The site considered here, on an autophagy-related protein from eukaryotes, poses a problem of mixed chemistry. A helix and the neighboring strands present aliphatic and aromatic side chains, while lysines, arginines and aspartates lie among and around them. A binder has to cover the nonpolar surface while accommodating charged groups that are costly to remove from water.

The target has this sequence: MAKSSFKQEHDLEKRRAEASRIREKYTDRIPVIVEKAERSDIPNIDKKKYLVPADLTVGQFVYVIRKRIKLSAEKAIFIFVDNVLPPTGAIMSSIYDEKKDEDGFLYVTYSGENTFGDLNLV

The starting design is a minibinder of 68 residues: PSREEIKERIIDIVLEGMRSEEWDSAAFRTLVALLMGASQEELERQLQKARPASRREVRRLVREYLSQ

This is the structural model for those sequences.
Amino acid sequence: MAKSSFKQEHDLEKRRAEASRIREKYTDRIPVIVEKAERSDIPNIDKKKYLVPADLTVGQFVYVIRKRIKLSAEKAIFIFVDNVLPPTGAIMSSIYDEKKDEDGFLYVTYSGENTFGDLNLV
Amino acid sequence: PSREEIKERIIDIVLEGMRSEEWDSAAFRTLVALLMGASQEELERQLQKARPASRREVRRLVREYLSQ
């Protein structure tokens, strides 16, 4: 969480302004940042910022992100929001409303492991 | 073009649309549903919310994918 490269590359006021602009202009989209969990050995995604359809399910979102990362068939991918695996049937806008960052972006972390944070705190 | 080539193109379109401010959400939801095996009835229902230009383009992609 503290190591988001998007947060390191863009100051809070610029992130807040961008998220507000997106939400005001595109009410059917939520602004999402997708980043790899620190020390996970799966491939990096090449783009971080996504304007995700608000009524997409988590499962639909994960399907598309997994295809972009092009994981081999034997590798699992887990998506975390606030260190918790969201239910695959949940609606992305509901997750956004509950878990968005103070800057207005929803931060999503992906990992090859189903336990976020514990490996980094040992 | 093979079914896999059409599939990859649709995935790229969806990802680019999520990074672009110009494509509407109903079009992307329809393409995702297509990739995940939704029925034509469900696809048409979702498409009715898309802008006309997006609707025509998405229908072309749906037809091409299902015809393989």
């Amino acid at each position: 969480m503290a190591k988001s490269s998007f947060k390191q590359e863009h100051d809070l006021e610029k992130r807040r302004a961008e998220a507000s602009r997106i939400r005001e202009k595109y009410t059917d989209r939520i602004p999402v940042i997708v980043e790899k969990a620190e020390r996970s050995d799966i491939p990096n995604i090449d783009k971080k910022k996504y304007l995700v359809p608000a009524d997409l399910t988590v499962g639909q979102f994960v399907y598309v992100i997994r295809k972009r990362i092009k994981l081999s068939a034997e590798k699992a991918i887990f998506i975390f929001v606030d260190n918790v695996l969201p239910p695959t049937g949940a609606i992305m806008s509901s997750i956004y409303d509950e878990k968005k960052d103070e800057d207005g972006f929803l931060y999503v972390t992906y990992s090859g492991e189903n336990t976020f944070g514990d490996l980094n705190l040992v | 073009p093979s079914r896999e080539e059409i599939k990859e193109r649709i995935i790229d379109i969806v990802l680019e649309g999520m990074r672009s401010e110009e494509w509407d959400s109903a079009a992307f939801r329809t393409l995702v549903a297509l990739l995940m095996g939704a029925s034509q009835e469900e696809l048409e229902r979702q498409l009715q919310k898309a802008r006309p230009a997006s609707r025509r383009e998405v229908r072309r992609l749906v037809r091409e994918y299902l015809s393989q």

None of these binders has been made or assayed, and all structures and binding effects are predictions. The starting design meets the target with its first two helices and the loop between them. Each step makes one mutation in the template, meaning the best design so far, and is compared with it.

## Step 1: R29I

Binder R29, in the second helix, lies against target D55 and forms a salt bridge with it. With isoleucine in its place, the design is predicted to bind much more tightly and becomes the template. I29 still touches D55 and also reaches target P53 and L56. Covering this nonpolar patch probably outweighs the loss of the salt bridge, along with another between binder D12 and target R68.

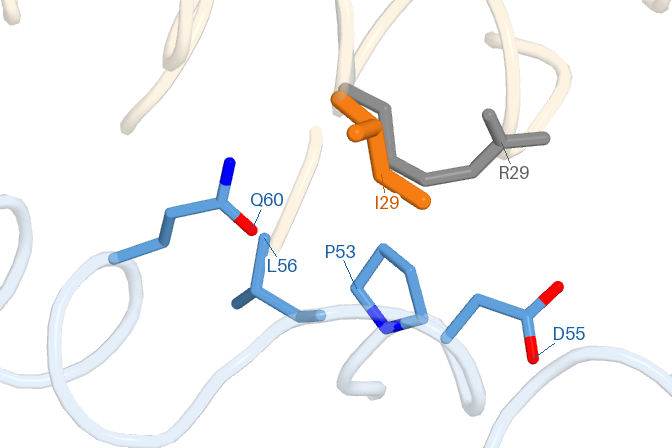
R29I is shown near target P53, D55, L56 and Q60, with the old side chain gray, the new one orange and the target's residues blue. The close-ups each come from a single predicted structure, whose polar contacts are dashed; the description keeps to bonds found in a majority of the models.

## Step 2: E21Q

In the binder's loop, E21 forms a salt bridge with target R21 and both touches and hydrogen-bonds to target Y26. The glutamine variant comes out about level in the prediction, so the template keeps E21. Q21 gives up these polar interactions and rests against target Y26 and L51. Either the new packing compensates, or the polar contacts contribute little.

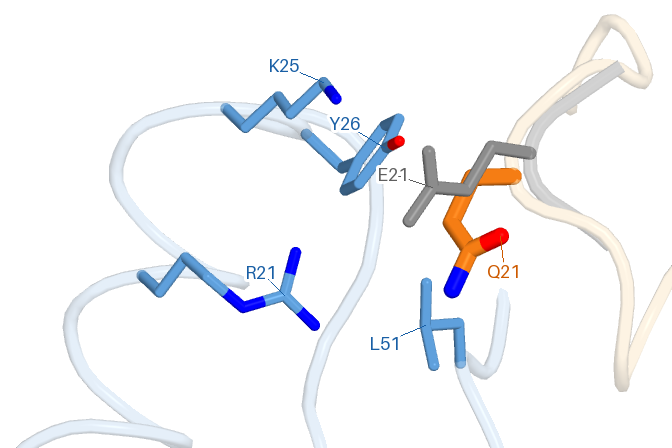
E21Q is shown with target R21, K25, Y26 and L51.

## Step 3: S25E

Binder S25, in the second helix, hydrogen-bonds to target D28 and R29 and sits against D28 and P53. Glutamate here is strongly disfavored by the calculation, and serine stays. E25 keeps the packing and finds a hydrogen bond to the backbone of target D55, but loses those of the serine. Its carboxylate also lies near those of D28 and D55, where repulsion probably adds to the cost.

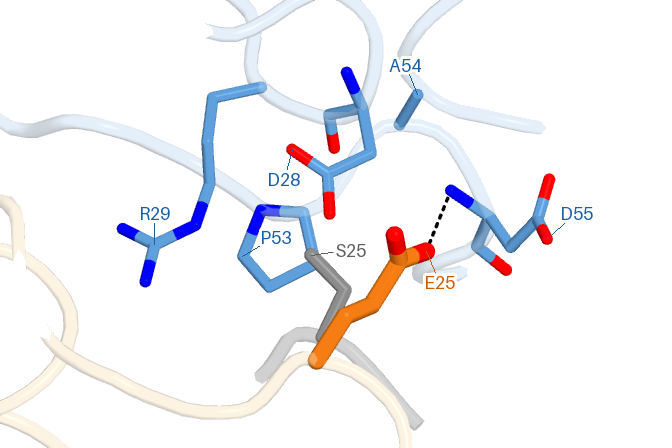
S25E appears among target D28, R29, P53, A54 and D55.

## Step 4: D24F

The binder's loop residue D24 makes only glancing contact with target R29. By the model, the phenylalanine variant is far less likely to bind, and it is set aside. It cannot be placed reliably on the target, so contacts do not explain the result. One possibility is that aspartate supports the turn into the second helix, as it often does at the start of a helix.

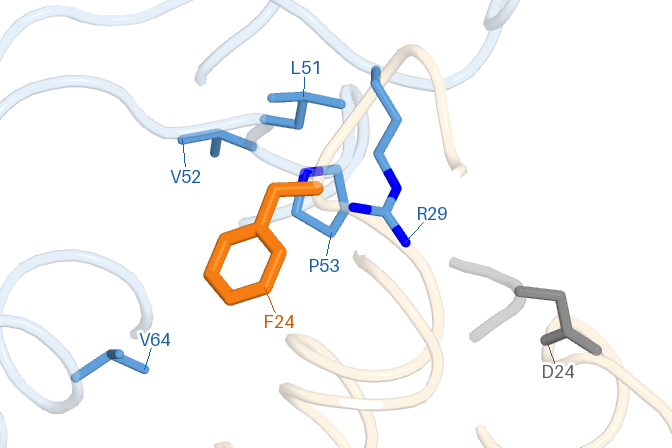
The D24F variant is laid onto the earlier design's pose, beside target R29, L51, V52, P53 and V64.

## Step 5: L35F

Binder L35, further along the second helix, rests against target Y63. Exchanging it for phenylalanine is predicted to destabilize the complex considerably, and the template is unchanged. F35 still touches Y63, while binder M18 gains contact with target P53 and binder M36 with target G59. These contacts offer no clear explanation, although a rigid ring may fit against the tyrosine less well than leucine does.

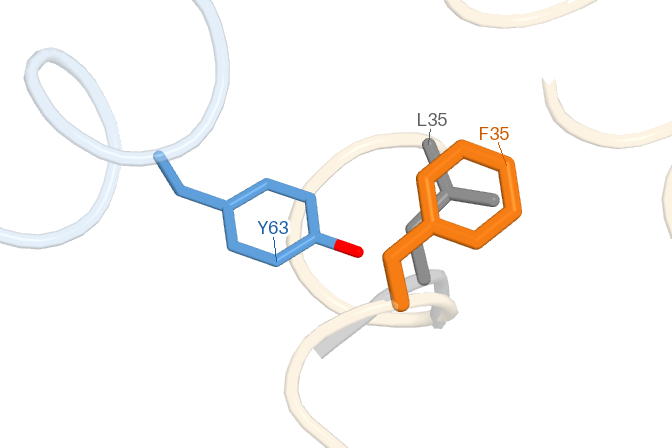
L35F is shown beside target Y63.

## Step 6: S25F

Phenylalanine now replaces binder S25, the hydrogen-bonding partner of target D28 and R29. The variant falls far behind in the prediction and is not retained. The model finds no dependable arrangement for the complex. Taken with S25E, this suggests that the position needs a small side chain that can hydrogen-bond at close range.

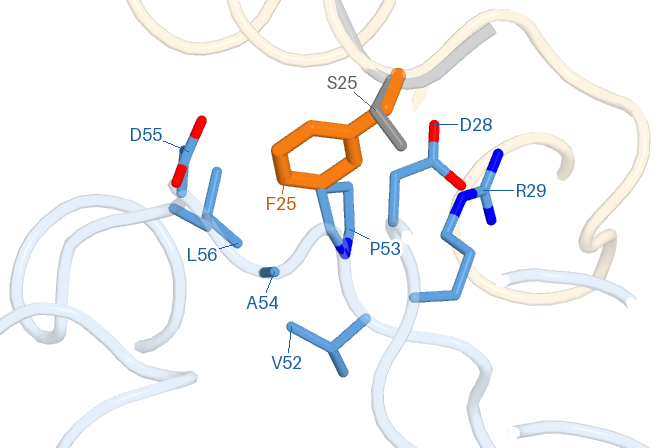
The S25F variant is laid onto the earlier design's pose, near target D28, R29, P53 and D55.

## Step 7: M36N

Binder M36, in the second helix, lies across Q60 and Y63 of the target helix. With asparagine here, the design is predicted to bind much more weakly, so methionine remains. The variant's position on the target is uncertain. A short, polar amide presumably cannot cover the surface that the flexible, nonpolar methionine reaches.

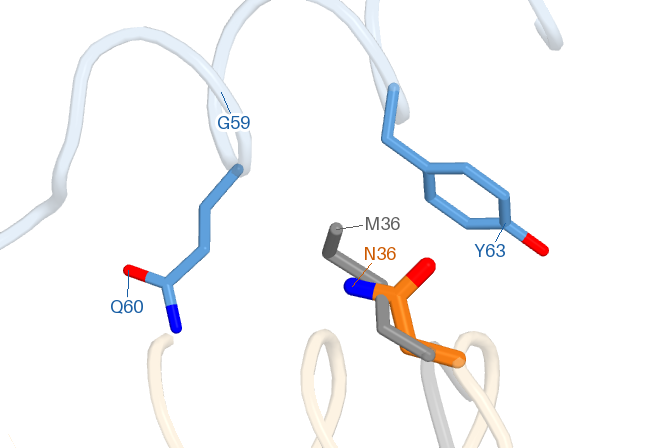
M36N is shown with target G59, Q60 and Y63.

## Step 8: K7R

In the binder's first helix, K7 sits close to another positive charge, target K67. Arginine leaves predicted binding essentially unchanged, and the template keeps lysine. R7 is also near K67, so the exchange probably preserves the same electrostatic situation.

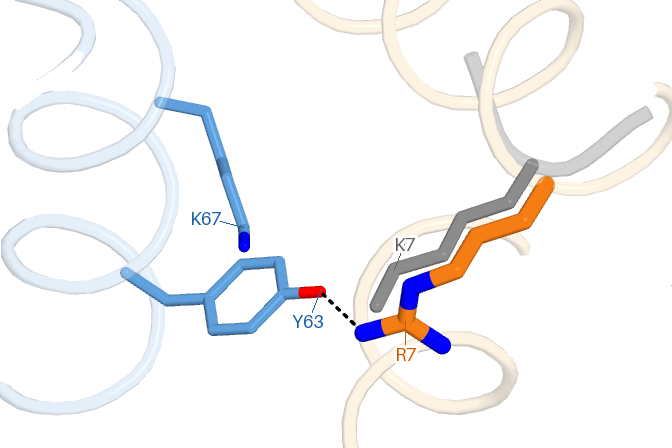
K7R appears beside target Y63 and K67.

## Step 9: L35R

This mutation puts arginine in place of binder L35, the nonpolar neighbor of target Y63. The calculation heavily disfavors it, and it is dropped. The binder adopts a different pose, in which R35 forms a salt bridge with target D55, hydrogen-bonds to its backbone, and both touches and hydrogen-bonds to target Q60. These polar contacts apparently do not make up for leaving Y63 and the original arrangement.

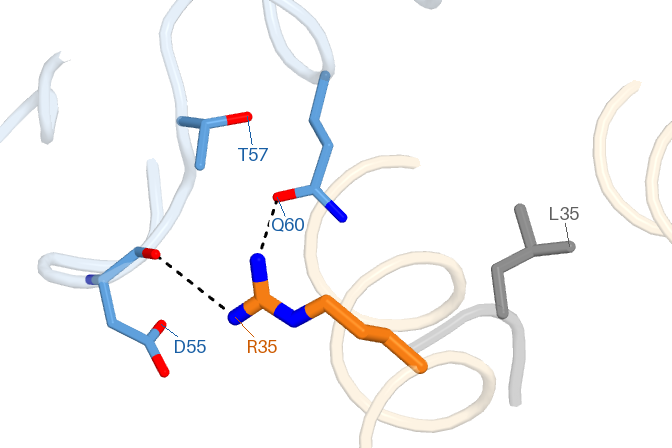
L35R is shown with target D55, T57 and Q60, with the old binder laid onto the new pose.

## Step 10: L35E

Binder L35, against target Y63, is next exchanged for glutamate. This design is much less likely to bind, by the model, and leucine is kept. E35 hydrogen-bonds to Y63, and the pose shifts: binder I11 meets Y63, binder K7 moves away from target K67, and binder S25 loses contact with target P53. Since a ring and both charges fare poorly, the position seems to depend on leucine's shape as well as its nonpolar character.

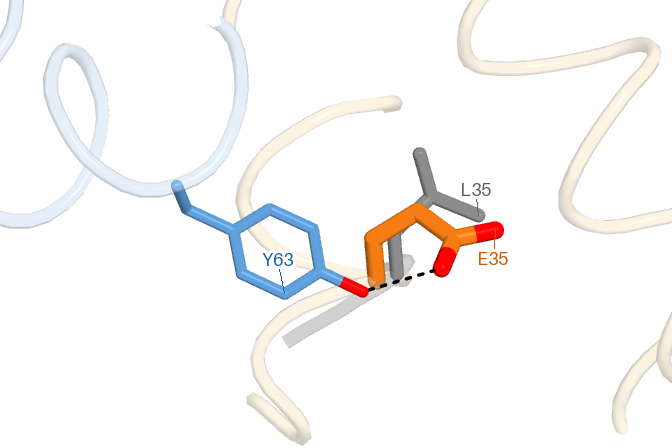
L35E is shown next to target Y63.

## Step 11: I29E

Binder I29 covers target P53, D55 and L56. Glutamate in its place is predicted to destabilize the complex greatly, so I29 stays. E29 retains the packing against P53 alone and brings a negative charge close to D55. Elsewhere, binder M18 trades target V64 for P53, and binder F28 trades target L56 for R29. Repulsion and lost nonpolar contact are the likely causes, consistent with isoleucine also ranking above arginine here.

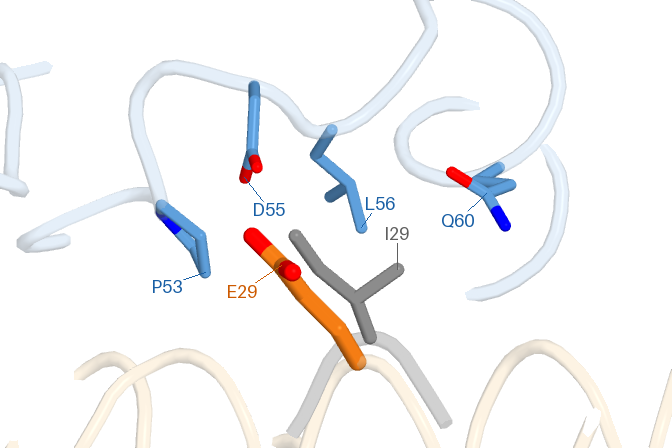
I29E appears with target P53, D55, L56 and Q60.

## Step 12: M36T

Threonine replaces binder M36, which spans target Q60 and Y63. In the prediction, the variant comes out far behind and is discarded. No reliable model of its interface emerges. Threonine, like asparagine, is shorter and more polar than methionine, which supports the inference that this position needs nonpolar reach.

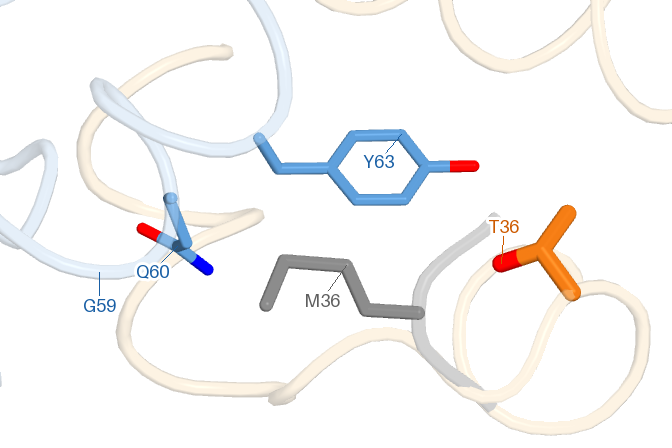
The M36T variant is laid onto the earlier design's pose, beside target G59, Q60 and Y63.

## Step 13: R19E

Binder R19, at the end of the first helix, touches target K47 and Y50, with its positive charge near those of target K47 and R68. The charge-reversed variant is predicted to bind more tightly and becomes the template, which now carries R29I and R19E. E19 keeps the contacts with K47 and Y50 and forms salt bridges with K47 and R68. The gain most plausibly comes from turning repulsion into attraction without sacrificing packing.

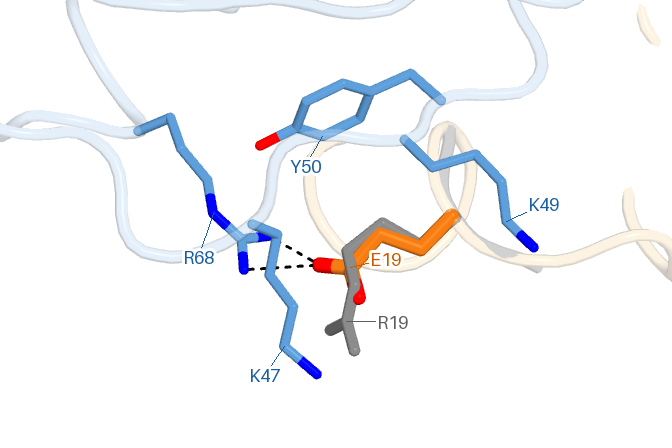
R19E is shown among target K47, K49, Y50 and R68.

## Step 14: W23D

The binder's loop residue W23 hydrogen-bonds to target R29 through its backbone. Aspartate at this position is strongly disfavored by the calculation and is not carried forward. D23 lies against target Y26 and lacks the bond to R29, while binder V14 loses target V64 and binder M18 loses target V52 and F61. The aspartate may rearrange the loop and thereby loosen the packing of the first helix.

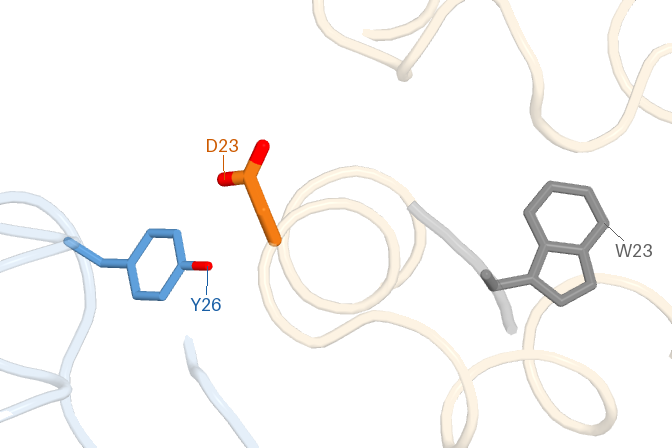
W23D is shown near target Y26, with the old binder laid onto the new pose.

## Step 15: K7R

Binder K7, still close to target K67, is changed to arginine in the template that contains E19. The calculation has no real preference between the two, and K7 remains. R7 keeps like charges together, which probably accounts for the similar result.

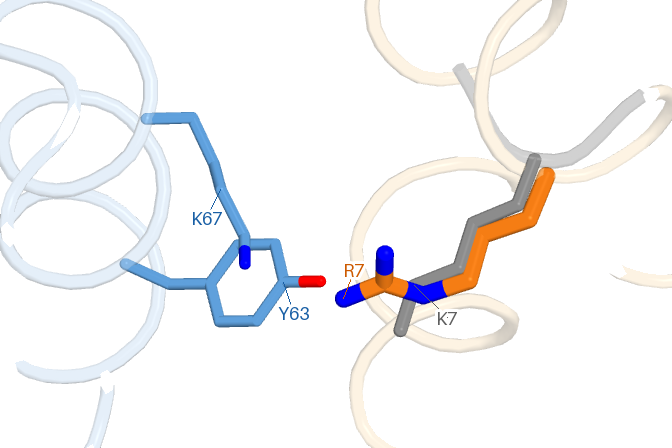
K7R is drawn with target Y63 and K67.

## Step 16: W23A

Alanine removes the indole ring of binder W23, whose contact with target R29 runs through the backbone. This variant comes out ahead in the prediction, and W23A joins R29I and R19E in the template. Unlike D23, A23 preserves the backbone hydrogen bond, so the loop's conformation seems to matter more than a large side chain. The unchanged contact does not itself explain the gain.

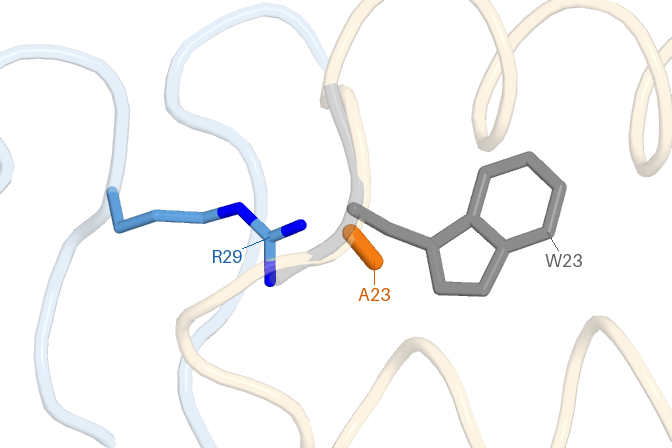
W23A is shown beside target R29.

## Step 17: K7R

With A23 in the template, arginine again replaces binder K7 near target K67. The variant is about as likely to bind as the template, by the model, and is not adopted. R7 remains close to K67, suggesting that the two basic side chains are interchangeable here.

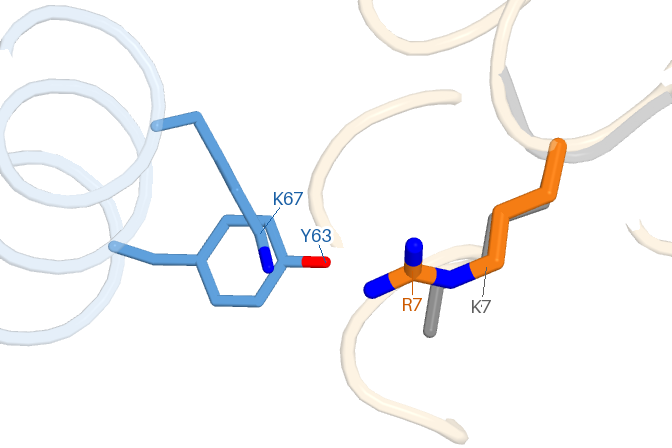
K7R appears near target Y63 and K67.

## The resulting design and the preferences of the site

The best design of the series is the template from step 16, which combines R19E, W23A and R29I and is predicted to bind much more tightly than the starting design.

Its sequence is: PSREEIKERIIDIVLEGMESEEADSAAFITLVALLMGASQEELERQLQKARPASRREVRRLVREYLSQ

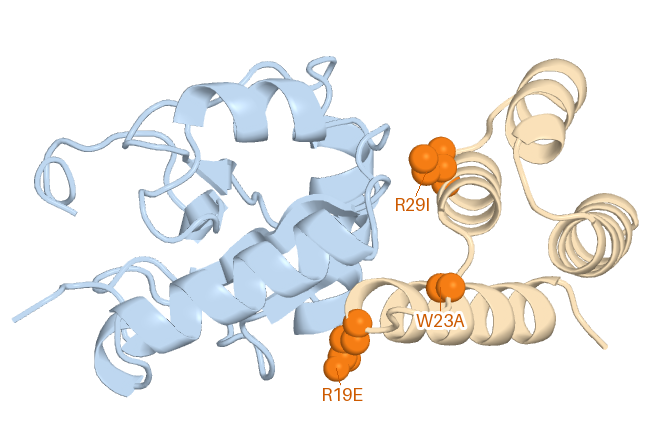
The whole final complex is shown with the target pale blue, the binder pale orange and the side chains that differ from the start as orange spheres.

The interface is modelled with confidence and has a largely nonpolar center. From the binder's first helix, I11, V14 and L15 cover target V64, K67 and R68. Binder M18 lies among target Y50, V52, F61 and V64, and its backbone hydrogen-bonds to that of target L51. From the second helix, F28 and V32 cover target P53, L56, Q60 and V64. None of these binder positions is varied, so their importance is inferred from the structure alone.

Among the varied positions, the predictions favor nonpolar side chains of suitable shape along the second helix: isoleucine at 29 against target P53 and L56, leucine at 35 against Y63, and methionine at 36 across Q60 and Y63. Around this center they favor glutamate at 19, facing target K47 and R68, and a small hydrogen-bonding serine at 25, beside target D28 and R29. In the loop they favor alanine at 23, with its backbone bond to R29 intact, and aspartate over phenylalanine at 24. They are indifferent between lysine and arginine at 7, and between glutamate and glutamine at 21.

The calculations argue against acidic side chains at binder positions 25 and 29, near the target's aspartates, and against aspartate at 23. They also disfavor phenylalanine at 24, 25 or 35, either charge at 35, and short polar residues at 36. Overall, the predictions favor a binder that keeps the nonpolar surface closely covered and presents negative charge to the target's K47 and R68.